The chemical problem at this site is to cover a helical surface on which greasy side chains lie close to charged and polar ones, burying the former while leaving the latter with hydrogen-bond partners. The target is an Hpt domain-containing protein from Pedobacter, possibly one domain of it, and the binder is a nanobody. All structures here are models, and every effect on binding comes from a calculation, not an experiment.

Target sequence: MRNTFQFSYINLDYVEEVSNGDLAYEKDIIELFISIIPQNVSSLLKQFELGSYQNVKRILHHMQSSTGIMGLNDKLGKYMDAIVEEDLENKVVKKNMQEISEVCLNAVEEAKNYLHTLE

Starting nanobody: QVQLVESGGGVVQAGGSLRLSCAASGSTSNIQLMAWYRQAPGNVRRLVAAINVVKGSINYEDSVRGRFTISRDNAENTVSLQMNSLKPEDTAIYYCNVFYISGRDNSLGASWGQGTQVTVSS

Computed backbone of the complex, before any changes:
Amino acid sequence: MRNTFQFSYINLDYVEEVSNGDLAYEKDIIELFISIIPQNVSSLLKQFELGSYQNVKRILHHMQSSTGIMGLNDKLGKYMDAIVEEDLENKVVKKNMQEISEVCLNAVEEAKNYLHTLE
Amino acid sequence: QVQLVESGGGVVQAGGSLRLSCAASGSTSNIQLMAWYRQAPGNVRRLVAAINVVKGSINYEDSVRGRFTISRDNAENTVSLQMNSLKPEDTAIYYCNVFYISGRDNSLGASWGQGTQVTVSS
């Protein structure tokens, strides 16, 4: 039975290009994403609560590599770029942080659900 | 970042052997996945063999299973591909790829080598 999983957040085009139909390698890449992103989100929110906005910008900048691998930049790019590139009001940063956190954690759950369909 | 340099390509007769090597340098302490790919003329790049550095698992494309062996040398951050019983259809540019976690940034990255040509004559 072919996998017909419907993605709401993730785009697997890059991962599928790299894995080229090797299911085990595809799963390995996705598992790395699942392990890293929750830690990044936790660190991001902690630094925001501490008022460490330079650290917030640094974490976001580095997260773009991970989110890009899983095709999340279509949904996240505007929120991340705005915080990294501009001096925004605190309430705008907070709103963007909430959007980033929601998208990232939903993507992690989506990735976990996808992996279960491959068992 | 991690930089990759492949070596060991060349011209060999069918039935022969070659050993490819890929040396990783830079921020290499947290490499997670290492792989060899190949791209034949007019075709897309295809996975040949991969090793999960953390789990120790190894995967091979069906057409090379039993003929090719991927191995890793931790001390030198080198992944190798021993290619035996080579066939003309193994002719391709072979690329090394790694996935790594940047220790400073805790971010997932990927790097590719420039490739090394393998030509198998009949």

Numbering is sequential along each chain, with no antibody scheme applied. At the start, the nanobody's framework, CDR1 and CDR2 meet the target between V18 and L32, while CDR3 reaches across target I36, H62, S65, S66 and I69. Each variant makes replacements in the current lead, initially this starting design, and is compared with it.

With A35->V/L108->N, predicted affinity falls sharply, and no reliable binding pose emerges. In the lead, CDR3's L108 lies against target L32, S66 and I69, while its backbone hydrogen-bonds to target S65 and S66. Asparagine would put a polar amide in these largely greasy surroundings. Valine adds bulk where CDR1's A35 only grazes target Y25, so either replacement could be responsible.

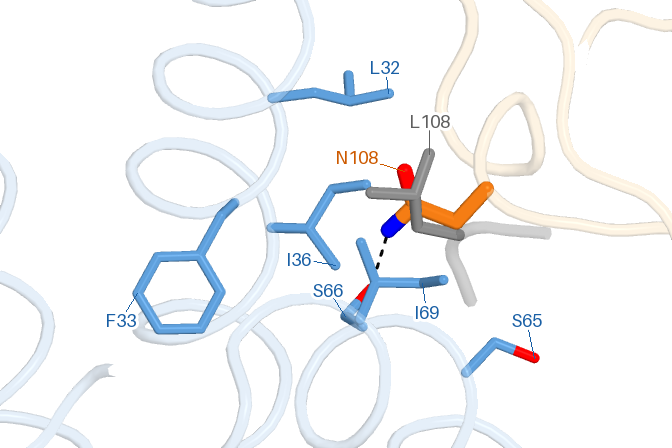
L108->N near target L32, S66 and I69, with the old side chain gray, the new one orange and target residues blue. The close-ups each come from a single predicted structure, whose polar contacts are dashed; the text follows the consensus of the predictions, so the two can differ.

N52->T/F99->Y is also expected to reduce affinity greatly, leaving no dependable pose. CDR2's N52 hydrogen-bonds to target D28, which the shorter threonine may not reach. CDR3's F99 rests on target V18, I29 and I69, where an added hydroxyl might lack a partner.

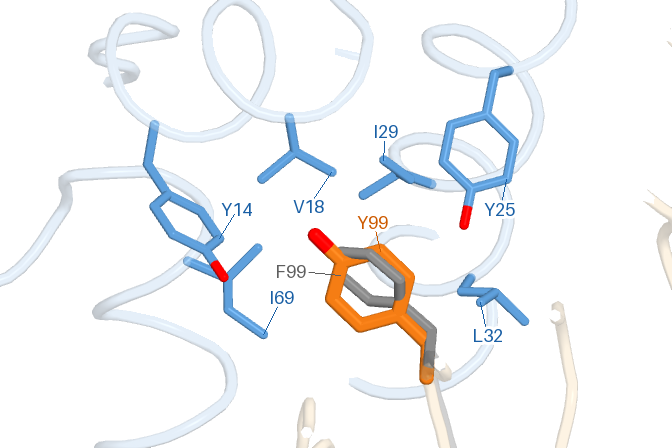
F99->Y, laid onto the earlier design's pose, near target V18, I29 and I69.

D105->Y/A110->L, both in CDR3, is predicted to be beneficial. Binder 105 gives up a hydrogen bond to target H62, instead lying against target S43 and I59 and making a backbone hydrogen bond to target N40. Leucine packs against target Y14, which alanine hardly reaches. The added nonpolar burial plausibly outweighs small losses elsewhere, and this becomes the current lead.

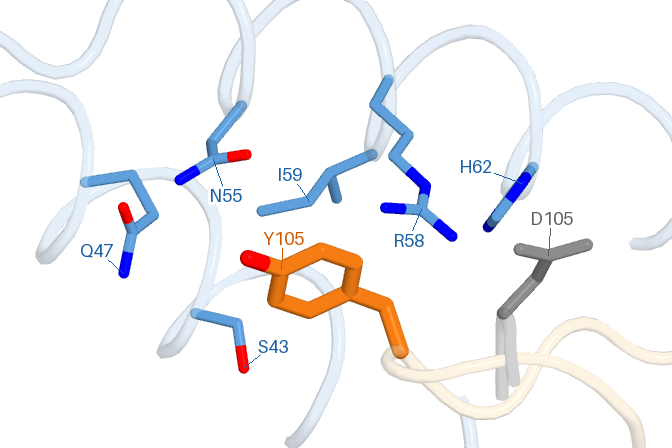
D105->Y near target S43, I59 and H62.

Predicted affinity falls steeply for N52->F/I101->T, which cannot be placed on the target with confidence. Phenylalanine cannot supply the hydrogen bond from binder N52 to target D28, and threonine offers less nonpolar surface than CDR3's I101 presents to target I36. Both losses are plausible causes.

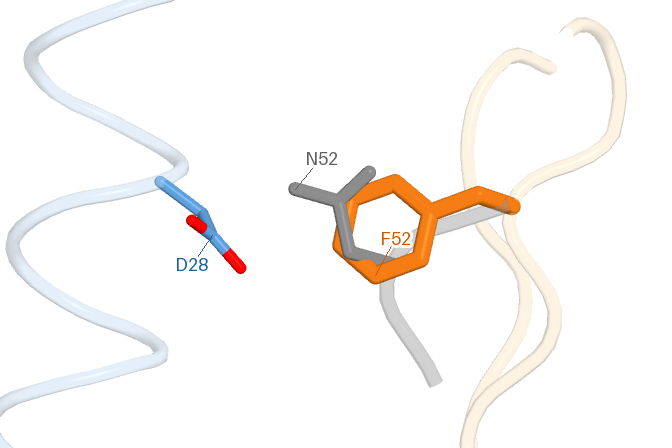
N52->F beside target D28.

S107->N/L108->P is predicted to be deleterious. In CDR3, asparagine still touches target H62 but loses serine's hydrogen bonds to it. Proline drops leucine's contacts with target L32 and I69, and the backbone bond to target S65 goes too. Having no backbone NH, proline may be poorly suited to a stretch held by hydrogen bonds.

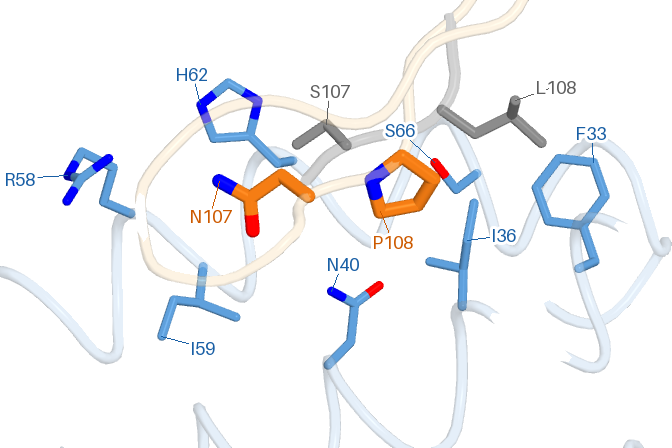
S107->N/L108->P near target I36, N40, H62 and S66.

For S57->T/S102->D/G109->Y, predicted affinity rises. Binder 57 in CDR2 and 102 in CDR3 make no lasting target contact before or after. Where CDR3's glycine only brushes target S65, tyrosine packs against it and hydrogen-bonds to target H62. That is the likeliest source of the gain, though it is not isolated, and binder L47, F99 and Y105 also gain contacts. All three replacements enter the current lead.

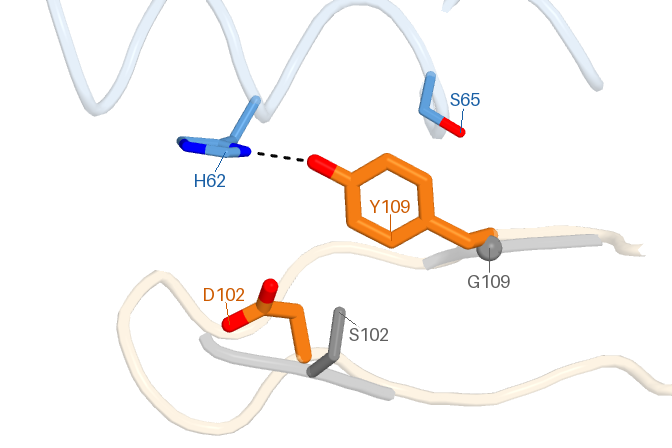
G109->Y and S102->D, with target H62 and S65.

N106->T/Y109->L is expected to reduce affinity. Threonine at CDR3 position 106 keeps the backbone bond to target N40, but trades a hydrogen bond to target Q39 for packing on Q39 and I36. Leucine still covers target S65 but cannot hydrogen-bond to target H62. Packing alone seems a poor substitute for these polar links.

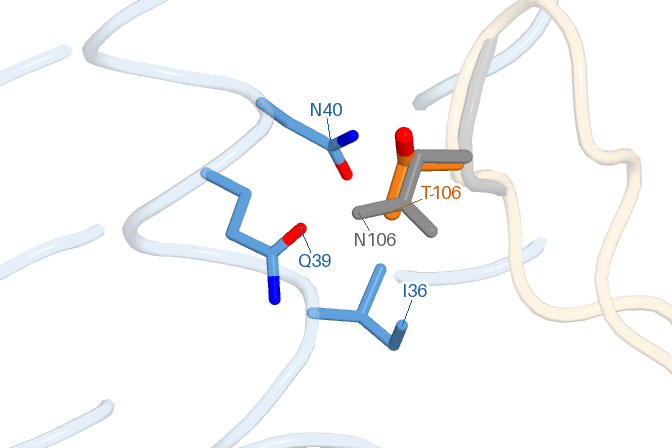
N106->T near target I36, Q39 and N40.

L33->T/L110->W is predicted to be neutral, and the lead stands. CDR1's L33 spans target Y25, D28, I29 and L32, whereas threonine retains only Y25, and framework L47 also loses its contacts. Tryptophan adds target I69 to the existing contact with target Y14, so gains and losses may cancel.

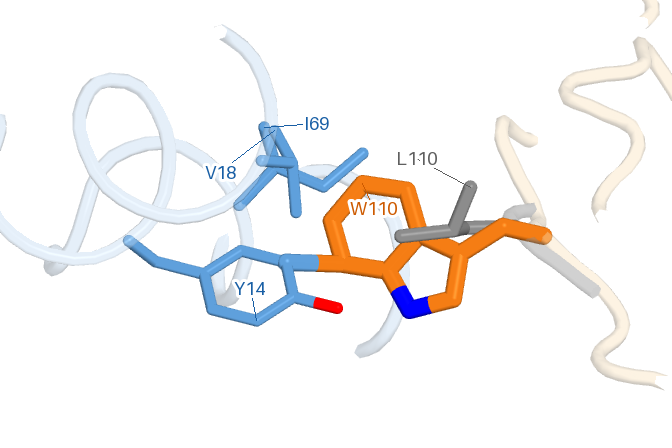
L110->W near target Y14, V18 and I69.

Predicted affinity hardly moves with F99->I/Y105->S, which is not kept. Isoleucine retains target I29 but loses V18 and I69. Serine touches only target H62, giving up tyrosine's packing on target R58 and I59 and the backbone bond to target N40. The contacts do not explain why these losses cost so little.

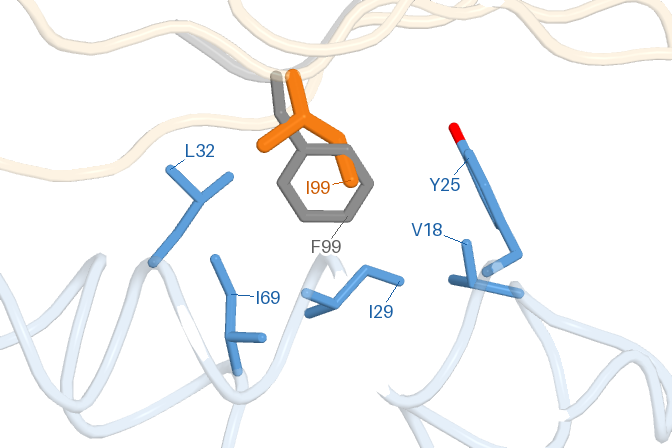
F99->I near target V18, I29 and I69.

M34->R/L110->P is expected to enhance affinity and becomes the current lead. CDR1 position 34 has no persistent target contact with either side chain, and proline only skims target Y14, S65 and I69, whereas leucine packs on Y14. Several other contacts disappear, so the contacts do not account for the gain. Proline might stiffen CDR3 in a useful shape.

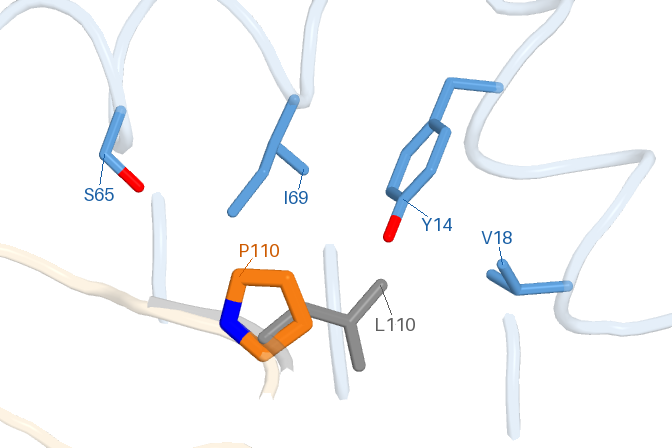
L110->P near target Y14, S65 and I69.

S29->D/G103->S leaves predicted affinity about the same and is not carried forward. Neither position, in CDR1 and CDR3 respectively, holds a steady contact with the target before or after, although binder Y105 regains its backbone bond to target N40.

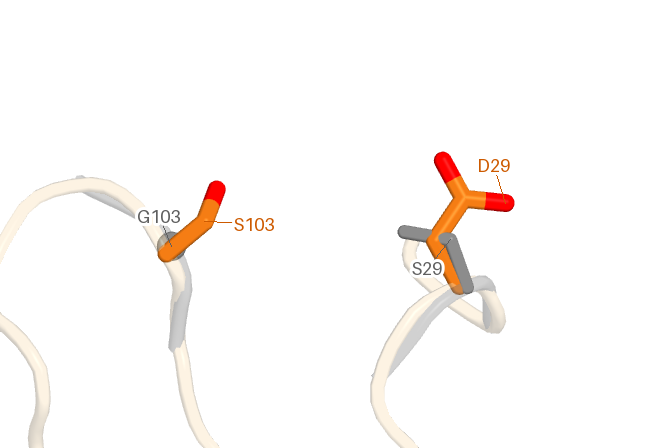
S29->D/G103->S, with no target residue close enough to be drawn.

Y105->M/L108->K is predicted to be strongly deleterious, with no trustworthy pose. Methionine removes the ring that rests on target R58 and H62, and lysine brings a charge to leucine's place among target L32, I36 and I69. Since serine at binder 105 appears in a neutral variant, burying that charge is the more likely problem.

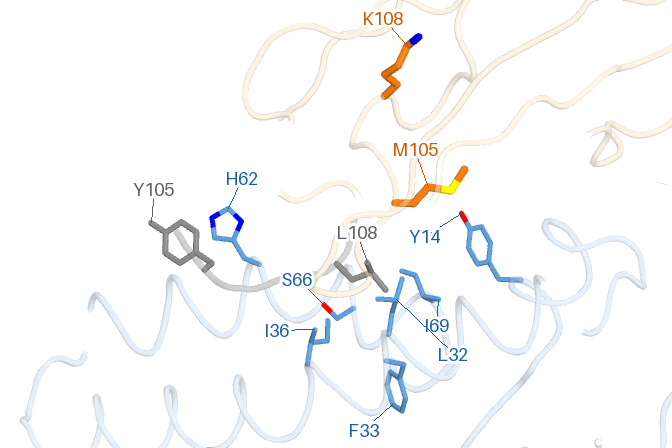
Y105->M/L108->K, laid onto the earlier design's pose, near target L32, I36, H62 and I69.

With S29->D/S107->P, predicted affinity falls a long way. Binder D29 again sits clear of the target and was tolerated earlier, which points to the proline. It still touches target H62 but loses serine's hydrogen bond to that residue's backbone, as asparagine did, and it may also distort the loop.

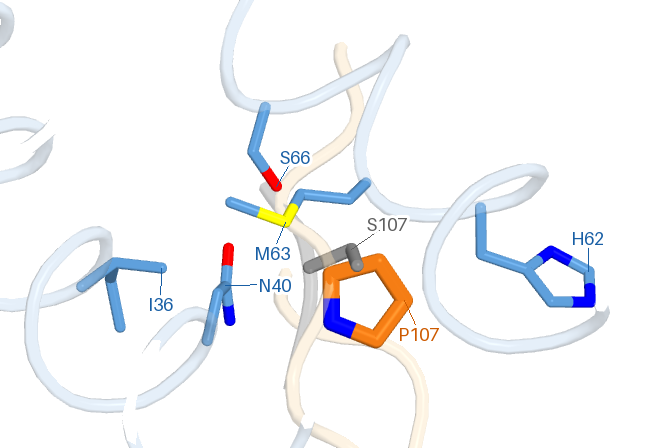
S107->P near target H62, M63 and S66.

Y109->G/P110->A, a return to the starting residues, is expected to reduce affinity. Glycine loses both the hydrogen bond to target H62 and the packing on target S65, while alanine merely grazes target Y14. Binder S107 also loses its bond to the target H62 backbone, suggesting that these neighboring residues support one another.

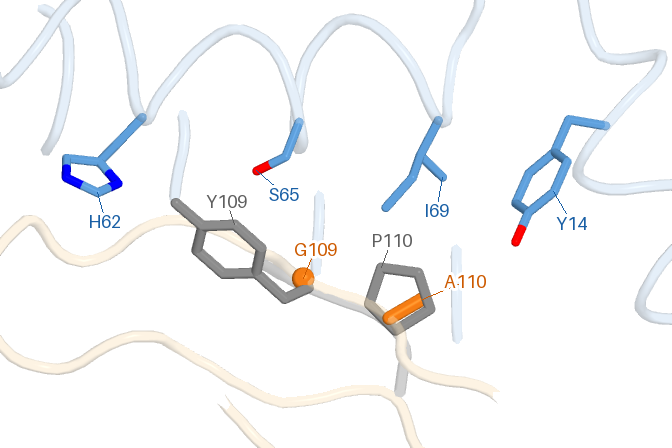
Y109->G/P110->A near target Y14, H62, S65 and I69.

Predicted affinity falls heavily for A50->V/L108->Y. CDR2 position 50 packs on target Y25 with either side chain. Tyrosine keeps leucine's contacts and backbone bonds and adds packing on target F33 and S66, so lost contacts are not the explanation. Either larger side chain may crowd its site, or the tyrosine hydroxyl may be buried unpaired.

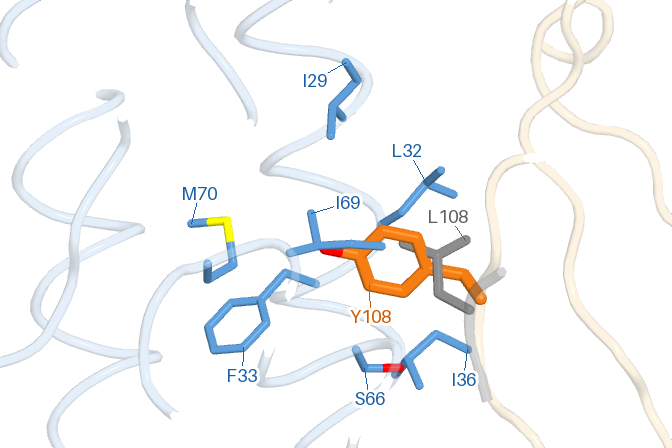
L108->Y among target L32, F33, I36, S66 and I69.

R34->M/G103->V is predicted to be neutral, leaving the lead unchanged. Neither binder position makes a stable target contact before or after. Because methionine returns at no evident cost, the earlier gain from M34->R/L110->P probably owes more to the proline.

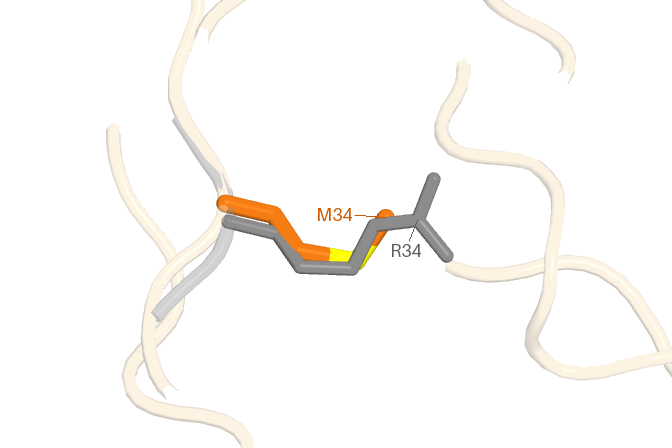
R34->M, with no target residue close enough to be drawn.

The best design overall carries M34->R/S57->T/S102->D/D105->Y/G109->Y/A110->P. Its predicted affinity is far above that of the start, and its interface is modelled with confidence.

Final nanobody: QVQLVESGGGVVQAGGSLRLSCAASGSTSNIQLRAWYRQAPGNVRRLVAAINVVKGTINYEDSVRGRFTISRDNAENTVSLQMNSLKPEDTAIYYCNVFYIDGRYNSLYPSWGQGTQVTVSS

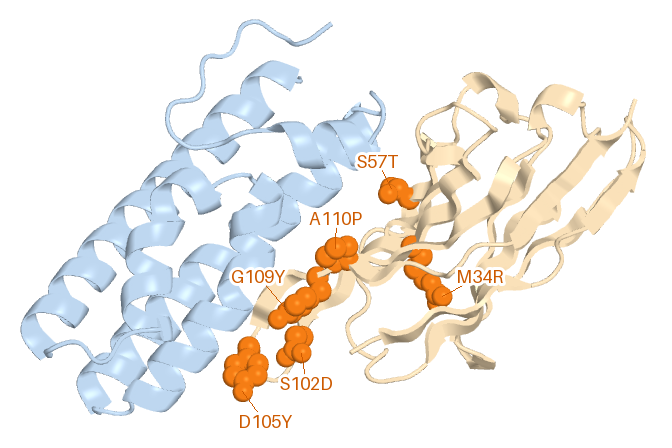
The final complex, with the target pale blue, the binder pale orange and side chains that differ from the start as orange spheres.

The predictions favor a binder whose CDR3 combines fitted nonpolar packing with specific hydrogen bonds, although combined replacements leave individual roles inferred. Binder 108 appears to want leucine against target L32, I36 and I69, with its backbone bonded to target S65 and S66. Target H62 is best served by a small hydroxyl side chain at binder 107 and tyrosine at 109, followed by proline at 110. Asparagines at binder 52 and 106 supply partners for target D28 and Q39, while I101 covers target I36. The salt bridges from binder K55 to target D28 and E31 persist but are untested.

Binder 33, 99 and 105 appear to accept smaller side chains, and 29, 34 and 103 seem to matter little. The predictions argue against polar, charged, bulky aromatic or proline residues at binder 108, against proline at 107, and against giving up the hydrogen bonds at 52, 107 and 109.